Scientist: The target is the protein component of ribonuclease P from Actinomycetes, and the binder is a nanobody.

Target sequence: MHRLCDGRELKTTVRSGTRFGCRNFVVSTLVHSSEDAGPARFGFVVSKKVGNAVVRNLVKRRLREAAWLELKDGFAGADVVVRALPAAADADWNHLVKDLSKALQRTAGRAKAPRQGDAP

Starting nanobody: EVQLVESGGGLVQPGRSLTLSCAASGFTVGYFMMGWYRQAPGKQRELVAAIAGGGTDYADSVKGRFTISRDNAKNSIYLQMNSLRPEDTALYYCARGGFYFRGGNGGVWGQGTQVTVSS

Predicted starting complex, target first:
């Protein structure tokens, strides 16, 4: 999984990306231009409001696993920041997966390549 | 009906080991973050260990001595407690959730199993 680790890139994605919130997290997605389209990059933010270090570490891991499912299904061409909300700590895995899939569809639209062939 | 039933508590001497079990019914443990908490008399409940998917993490006070595990076939989680100390004396709870509001509001809790470490 390609990582969005740079604080400047995280800030840009949050500030300029398309946002979608649900019970468990807020997603900010910045779709690559057709000239710069490449693999998706994910950043995960888990604030101290979610819980102690034990809780935050495990929440982050679960969100990474859910994002990996989207990558294996062909999601690409965007930078994504997933910001966990406190409810994420108590969430059912199937709901986390479904919520992330919905959030990416709502914020990235048709930003799937190369499985579907074209950049937007 | 969602239920959690803890077992395996008891009186043990310092330095000894004990295994706690938590049997779940009404849901699949592997789909949730599960935890072991403990509460000593007059103190707030504290998270001791948590497991989610294949990952685990521990409170600093028990790291290296306690191990949480899950058996999906038995729909159960366990806490292996080694090198027990008098300070580990507490009522131990298995929980699904409750991480969102510290102190256990919301979530599914068992009735607890007492662990007493004494000479």

What is the site like?

Colleague: It is mostly helical, with valines and a leucine among basic side chains, plus a stretch carrying proline, alanines, aspartates and tryptophan. Structures and outcomes alike are computed, with no assay behind them. Numbering is sequential along each chain and follows no antibody scheme.

Scientist: The first step is M33D, in CDR1, where the methionine rests against target Leu58 and Ala89. Is predicted binding stronger or weaker?

Colleague: Far weaker, with no reliable pose. A charge probably fits poorly against that nonpolar patch. The start remains the incumbent, the best design so far, on which each step builds.

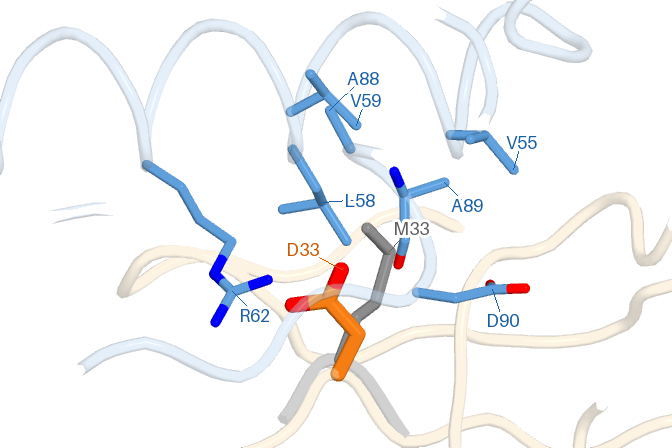
M33D overlaid on the earlier pose, with the old side chain gray, the new one orange, and target residues, including Leu58 and Ala89, blue. Dashes in these pictures mark polar contacts in a single prediction; the text goes by what most predictions agree on, which may be fewer bonds.

Scientist: In CDR2, Ala52 touches target Arg62, while Asp57 meets target Val54 and Leu58 and hydrogen-bonds to target Asn57. Verdict on A52I with D57N?

Colleague: Strongly detrimental, as predicted. The nanobody has no dependable placement, and this pair alone cannot say which substitution is responsible.

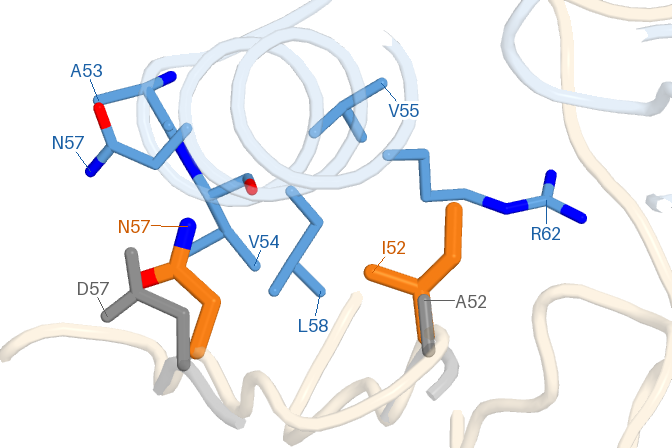
A52I and D57N overlaid on the earlier pose, near target Val54, Asn57, Leu58 and Arg62.

Scientist: F32Q with M33F changes CDR1, where Phe32 lies against target Ala91 and Asp92, and Met33 against target Leu58 and Ala89. Suppose I claim this binds better. Agree or disagree?

Colleague: Disagree; it is expected to bind far worse, and no clear pose emerges. Losing the ring at 32 or forcing one into 33 could each be responsible.

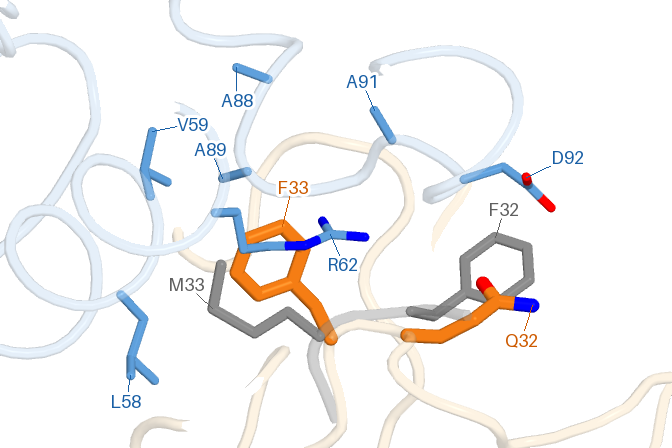
F32Q and M33F overlaid on the earlier pose, near target Leu58, Ala89, Ala91 and Asp92.

Scientist: Take A52I alone, replacing the alanine beside target Arg62. Stronger or weaker?

Colleague: Far weaker in the prediction, again without a trustworthy pose. Isoleucine branches close to the backbone, which may be awkward in this design. That could account for the earlier pair's loss, leaving the effect of D57N unknown.

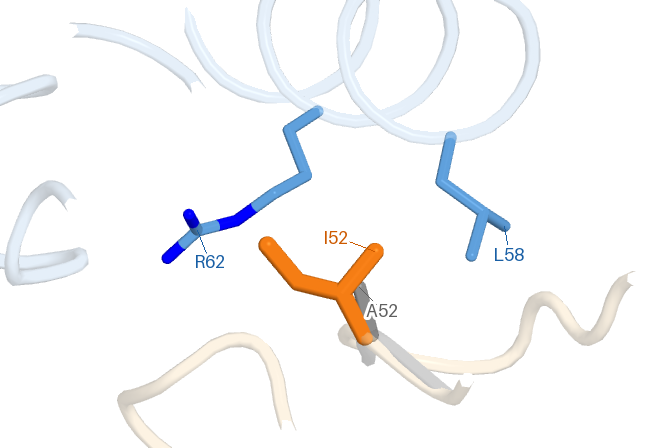
A52I overlaid on the earlier pose, beside target Leu58 and Arg62.

Scientist: F32Y adds a hydroxyl to the ring touching target Ala91 and Asp92. Your verdict?

Colleague: Detrimental to predicted binding. The hydroxyl may be hard to accommodate there, but the pose is too uncertain to show why.

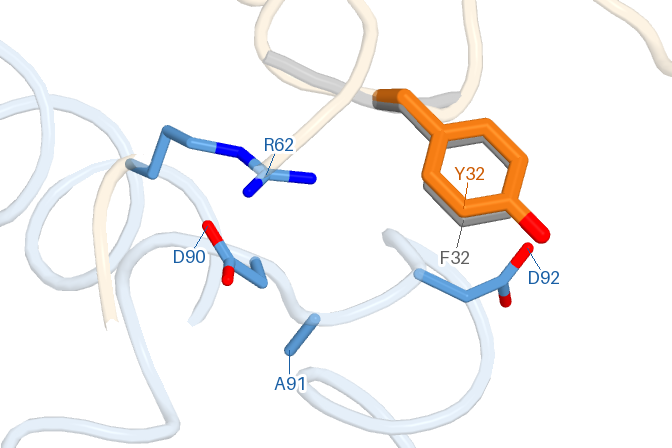
F32Y with target Arg62, Asp90, Ala91 and Asp92.

Scientist: In CDR3, Tyr100 leans on target Pro86. My claim is that Y100S beats the incumbent. Do you agree?

Colleague: Yes, it is predicted to bind better. Serine still touches Pro86, so the ring seems unnecessary, and a smaller residue may let the loop settle more easily. Y100S is carried forward.

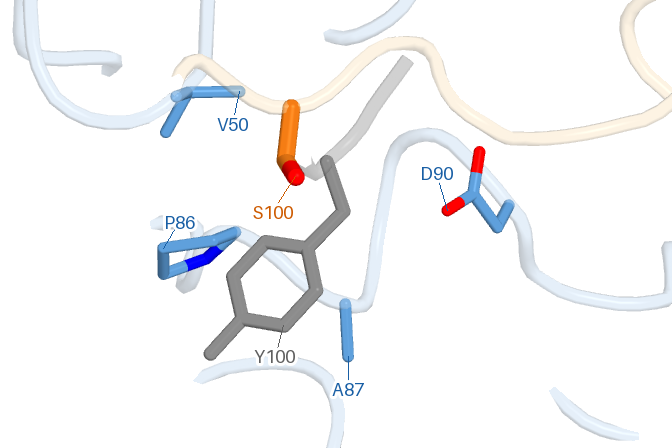
Y100S with target Val50, Pro86, Ala87 and Asp90.

Scientist: D57G removes the CDR2 side chain that contacts target Val54 and Leu58 and hydrogen-bonds to target Asn57. Stronger or weaker?

Colleague: Far stronger, as modelled, and it joins the incumbent. Glycine only grazes Val54 and Leu58, and the hydrogen bond is gone. Holding a carboxylate against nonpolar residues may have cost more than that bond repaid; glycine's backbone freedom could also help.

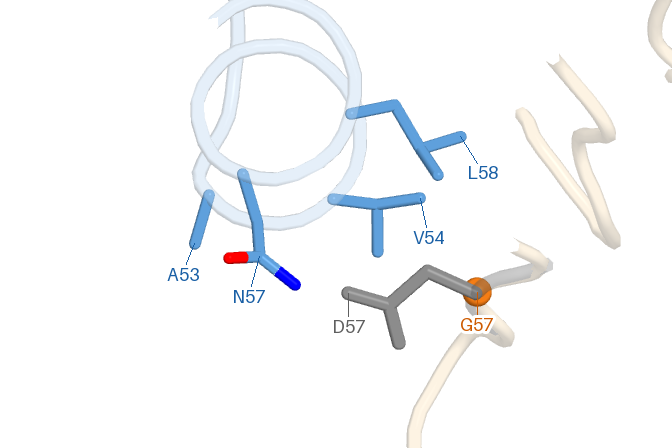
D57G with target Ala53, Val54, Asn57 and Leu58.

Scientist: So Gly57 skims target Val54 and Leu58. In this incumbent, Ser100 touches target Pro86 and hydrogen-bonds to its backbone and to target Asp90. Verdict on G57F with S100Y?

Colleague: Severely detrimental in the prediction, with no settled pose. Tyrosine at 100 already compares poorly with serine, and phenylalanine may crowd position 57, but their shares cannot be separated.

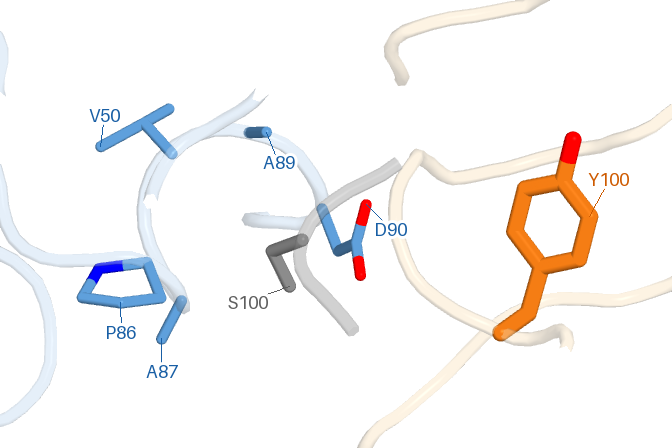
S100Y overlaid on the earlier pose, near target Pro86 and Asp90.

Scientist: Consider F32Y on the present incumbent, where Phe32 still meets target Ala91 and Asp92. I claim it binds better. Agree or disagree?

Colleague: Disagree; computed binding is worse here too. Tyrosine keeps both partners, so the contacts don't explain the loss. Perhaps its hydroxyl sheds water without gaining a hydrogen bond.

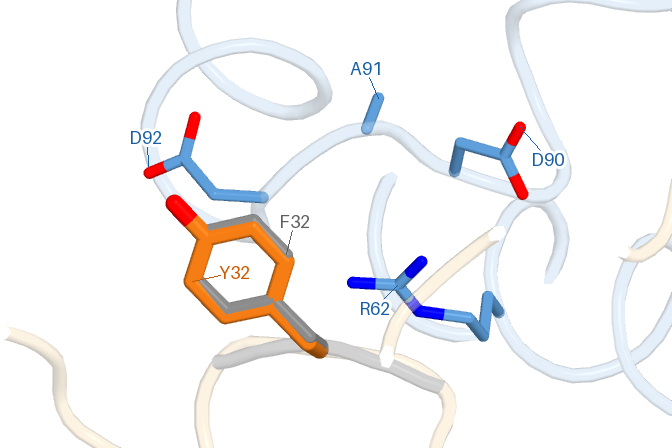
F32Y beside target Ala91 and Asp92, with Arg62 and Asp90 also drawn.

Scientist: Gly55 in CDR2 brushes target Leu58 and Arg61, and Gly97 in CDR3 brushes target Asp90. With G55E and G97A together, is binding stronger or weaker?

Colleague: Weaker, by prediction. Glu55 lies against target Arg61 and forms a salt bridge with it, while Ala97 has no lasting contact. Binder Arg96 gains a salt bridge to target Asp90 and binder Met33 reaches target Val55, but binder Gly98 loses its backbone hydrogen bond to Asp90. That bond, or the glycines' flexibility, may matter more than the new charge pairs. Neither substitution is isolated.

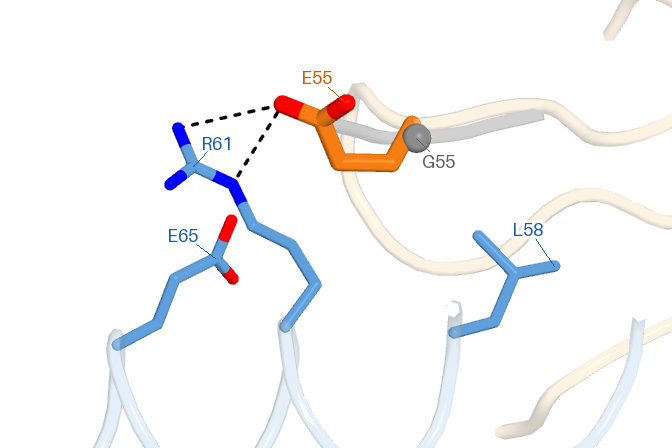
G55E with target Leu58, Arg61 and Glu65.

Scientist: What is the verdict on G97F alone, at that glycine just within reach of target Asp90?

Colleague: Highly detrimental to modelled binding, and the placement becomes unreliable. CDR3 probably lacks room for a ring here, or needs a backbone shape that glycine adopts easily.

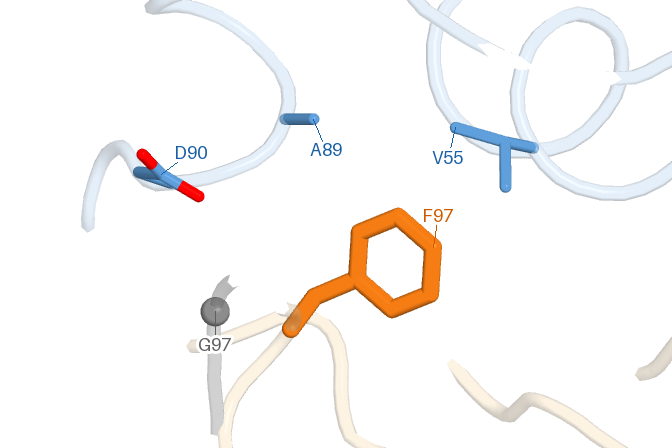
G97F overlaid on the earlier pose, near target Val55, Ala89 and Asp90.

Scientist: Its neighbour Gly98 makes that backbone hydrogen bond to target Asp90. Would you agree that G98I is a better binder?

Colleague: No, it is predicted to be worse. Ile98 makes no persistent target contact. Binder Phe32 picks up target Asp90, and binder Met33 picks up target Val55 and Arg62, but this apparently fails to compensate. Once more, losing the bond accompanies a poorer result.

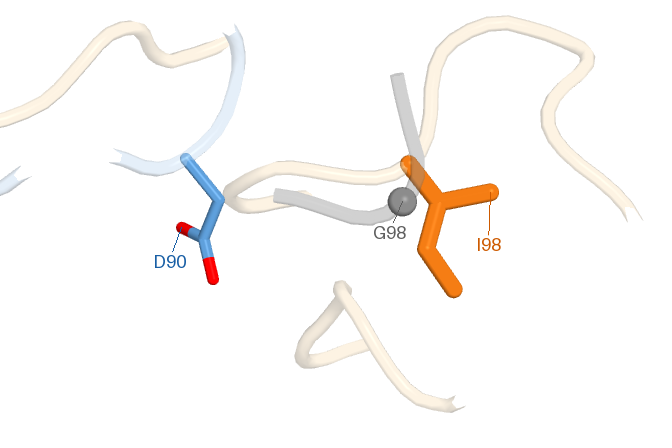
G98I with target Asp90.

Scientist: Tyr31 in CDR1 rests on target Trp93, with backbone hydrogen bonds to target Arg62 and the Trp93 backbone. Arg102 in CDR3 just reaches target Lys49. Is Y31N with R102D stronger or weaker?

Colleague: Stronger in the prediction, and both are carried forward. Asn31 keeps the backbone bonds without the ring's packing. Asp102 settles against target Pro86, and binder Phe101 gains a backbone-to-backbone hydrogen bond with target Lys49. Removing a positive charge near that lysine may let CDR3 approach, though neither substitution can be credited alone.

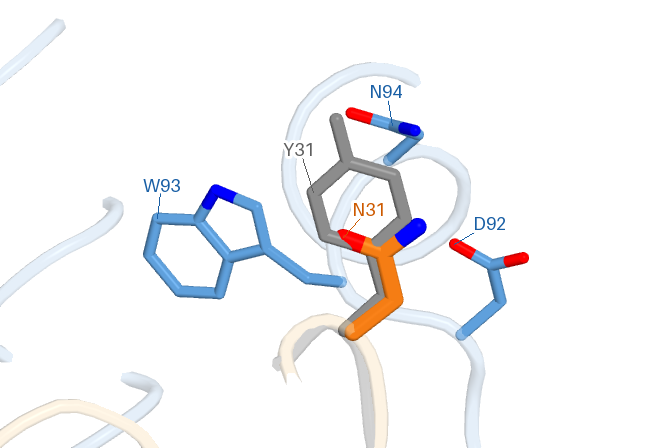
Y31N with target Asp92, Trp93 and Asn94.

Scientist: Besides that bond to target Lys49, Phe101 lies over target Gly51 and Asn52. Verdict on F101Y?

Colleague: Neutral for predicted binding, so the incumbent stays. Tyrosine retains those contacts and adds a hydrogen bond to the Asn52 backbone, which may merely replace one with water.

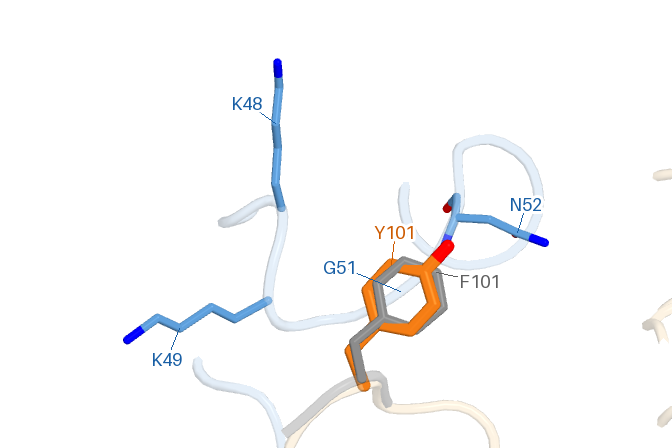
F101Y with target Lys48, Lys49, Gly51 and Asn52.

Scientist: A52D puts an acid where the CDR2 alanine touches target Arg62. Say I claim it beats the incumbent. Agree or disagree?

Colleague: Disagree; expected binding is about equal, and alanine stays. Asp52 keeps the contact and forms a salt bridge with Arg62, but the cost of stripping water from both charges may cancel the gain.

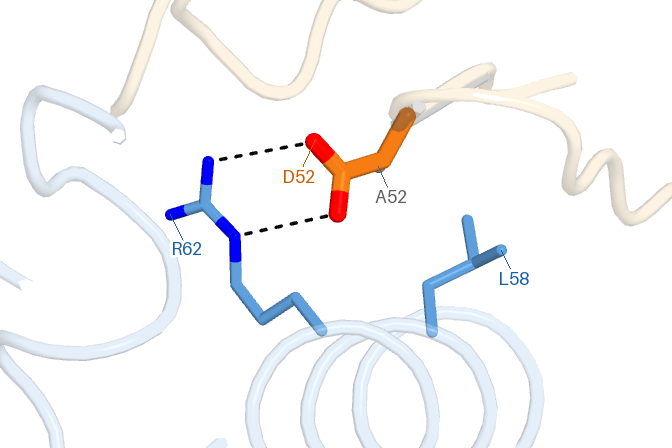
A52D with target Leu58 and Arg62.

Scientist: And A52F, at that same alanine against target Arg62: stronger or weaker?

Colleague: Neither; it is modelled as about equal and isn't kept. The ring reaches target Leu58, Arg62 and Leu96, while binder Asn31 loses its backbone bond to Arg62, possibly an even trade. Size alone therefore doesn't explain A52I. Its branching, or the earlier design it sits in, may be the difference.

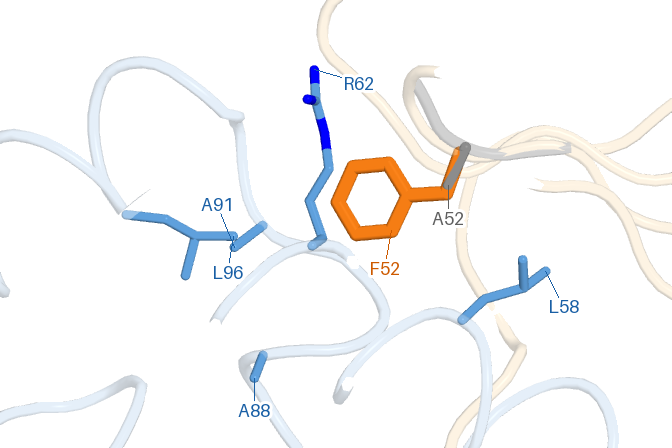
A52F with target Leu58, Arg62 and Leu96.

Scientist: In CDR1, Met33 now nestles against target Leu58 and Val59. Verdict on M33R?

Colleague: Heavily detrimental to computed binding, with no credible pose. Arginine is long and flexible like methionine, yet fares badly, as aspartate does. This patch probably disfavors charge of either sign.

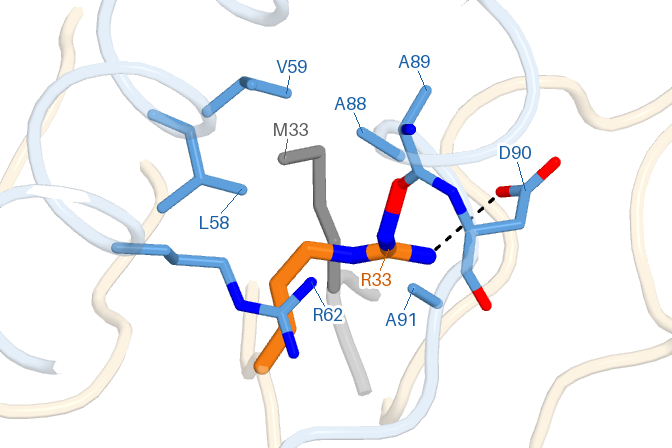
M33R overlaid on the earlier pose, near target Leu58, Val59 and Arg62.

Scientist: Which design is best overall?

Colleague: The one carrying Y31N, D57G, Y100S and R102D. It is predicted to bind far better than the start, with a confidently modelled interface.

Its sequence: EVQLVESGGGLVQPGRSLTLSCAASGFTVGNFMMGWYRQAPGKQRELVAAIAGGGTGYADSVKGRFTISRDNAKNSIYLQMNSLRPEDTALYYCARGGFSFDGGNGGVWGQGTQVTVSS

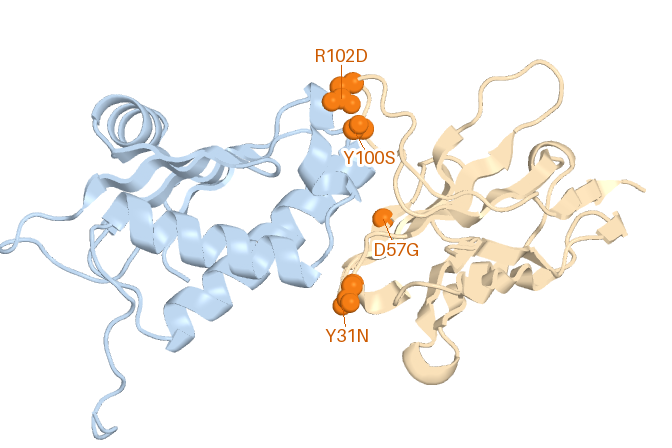
The whole final complex, with the target pale blue, the binder pale orange, and side chains that differ from the start as orange spheres.

Scientist: So what does this target want from a binder?

Colleague: The predictions favor a nonpolar core: binder Met33 on target Leu58 and Val59, and binder Phe32 on target Ala91 and Asp92. Binder Leu47, in the framework, and Phe99 cover target Val54 and Val55 respectively, though neither is varied. Backbone hydrogen bonds surround this core, from binder Asn31 to target Arg62 and Trp93, binder Gly98 to target Asp90, and binder Phe101 to target Lys49.

Elsewhere on the binder, they favor small residues: glycine at 57, 97 and 98, and serine at 100. Asn31 and Asp102 are favored as a pair. Position 101 accepts phenylalanine or tyrosine, and in the best design position 52 accepts alanine, aspartate or phenylalanine.

They argue against charge at 33, tyrosine at 32 or 100, aspartate at 57, bulk at 97 or 98 and, at least in the starting design, isoleucine at 52. An added salt bridge or hydrogen bond is not enough by itself to improve predicted binding, so avoid giving up a backbone bond to gain one.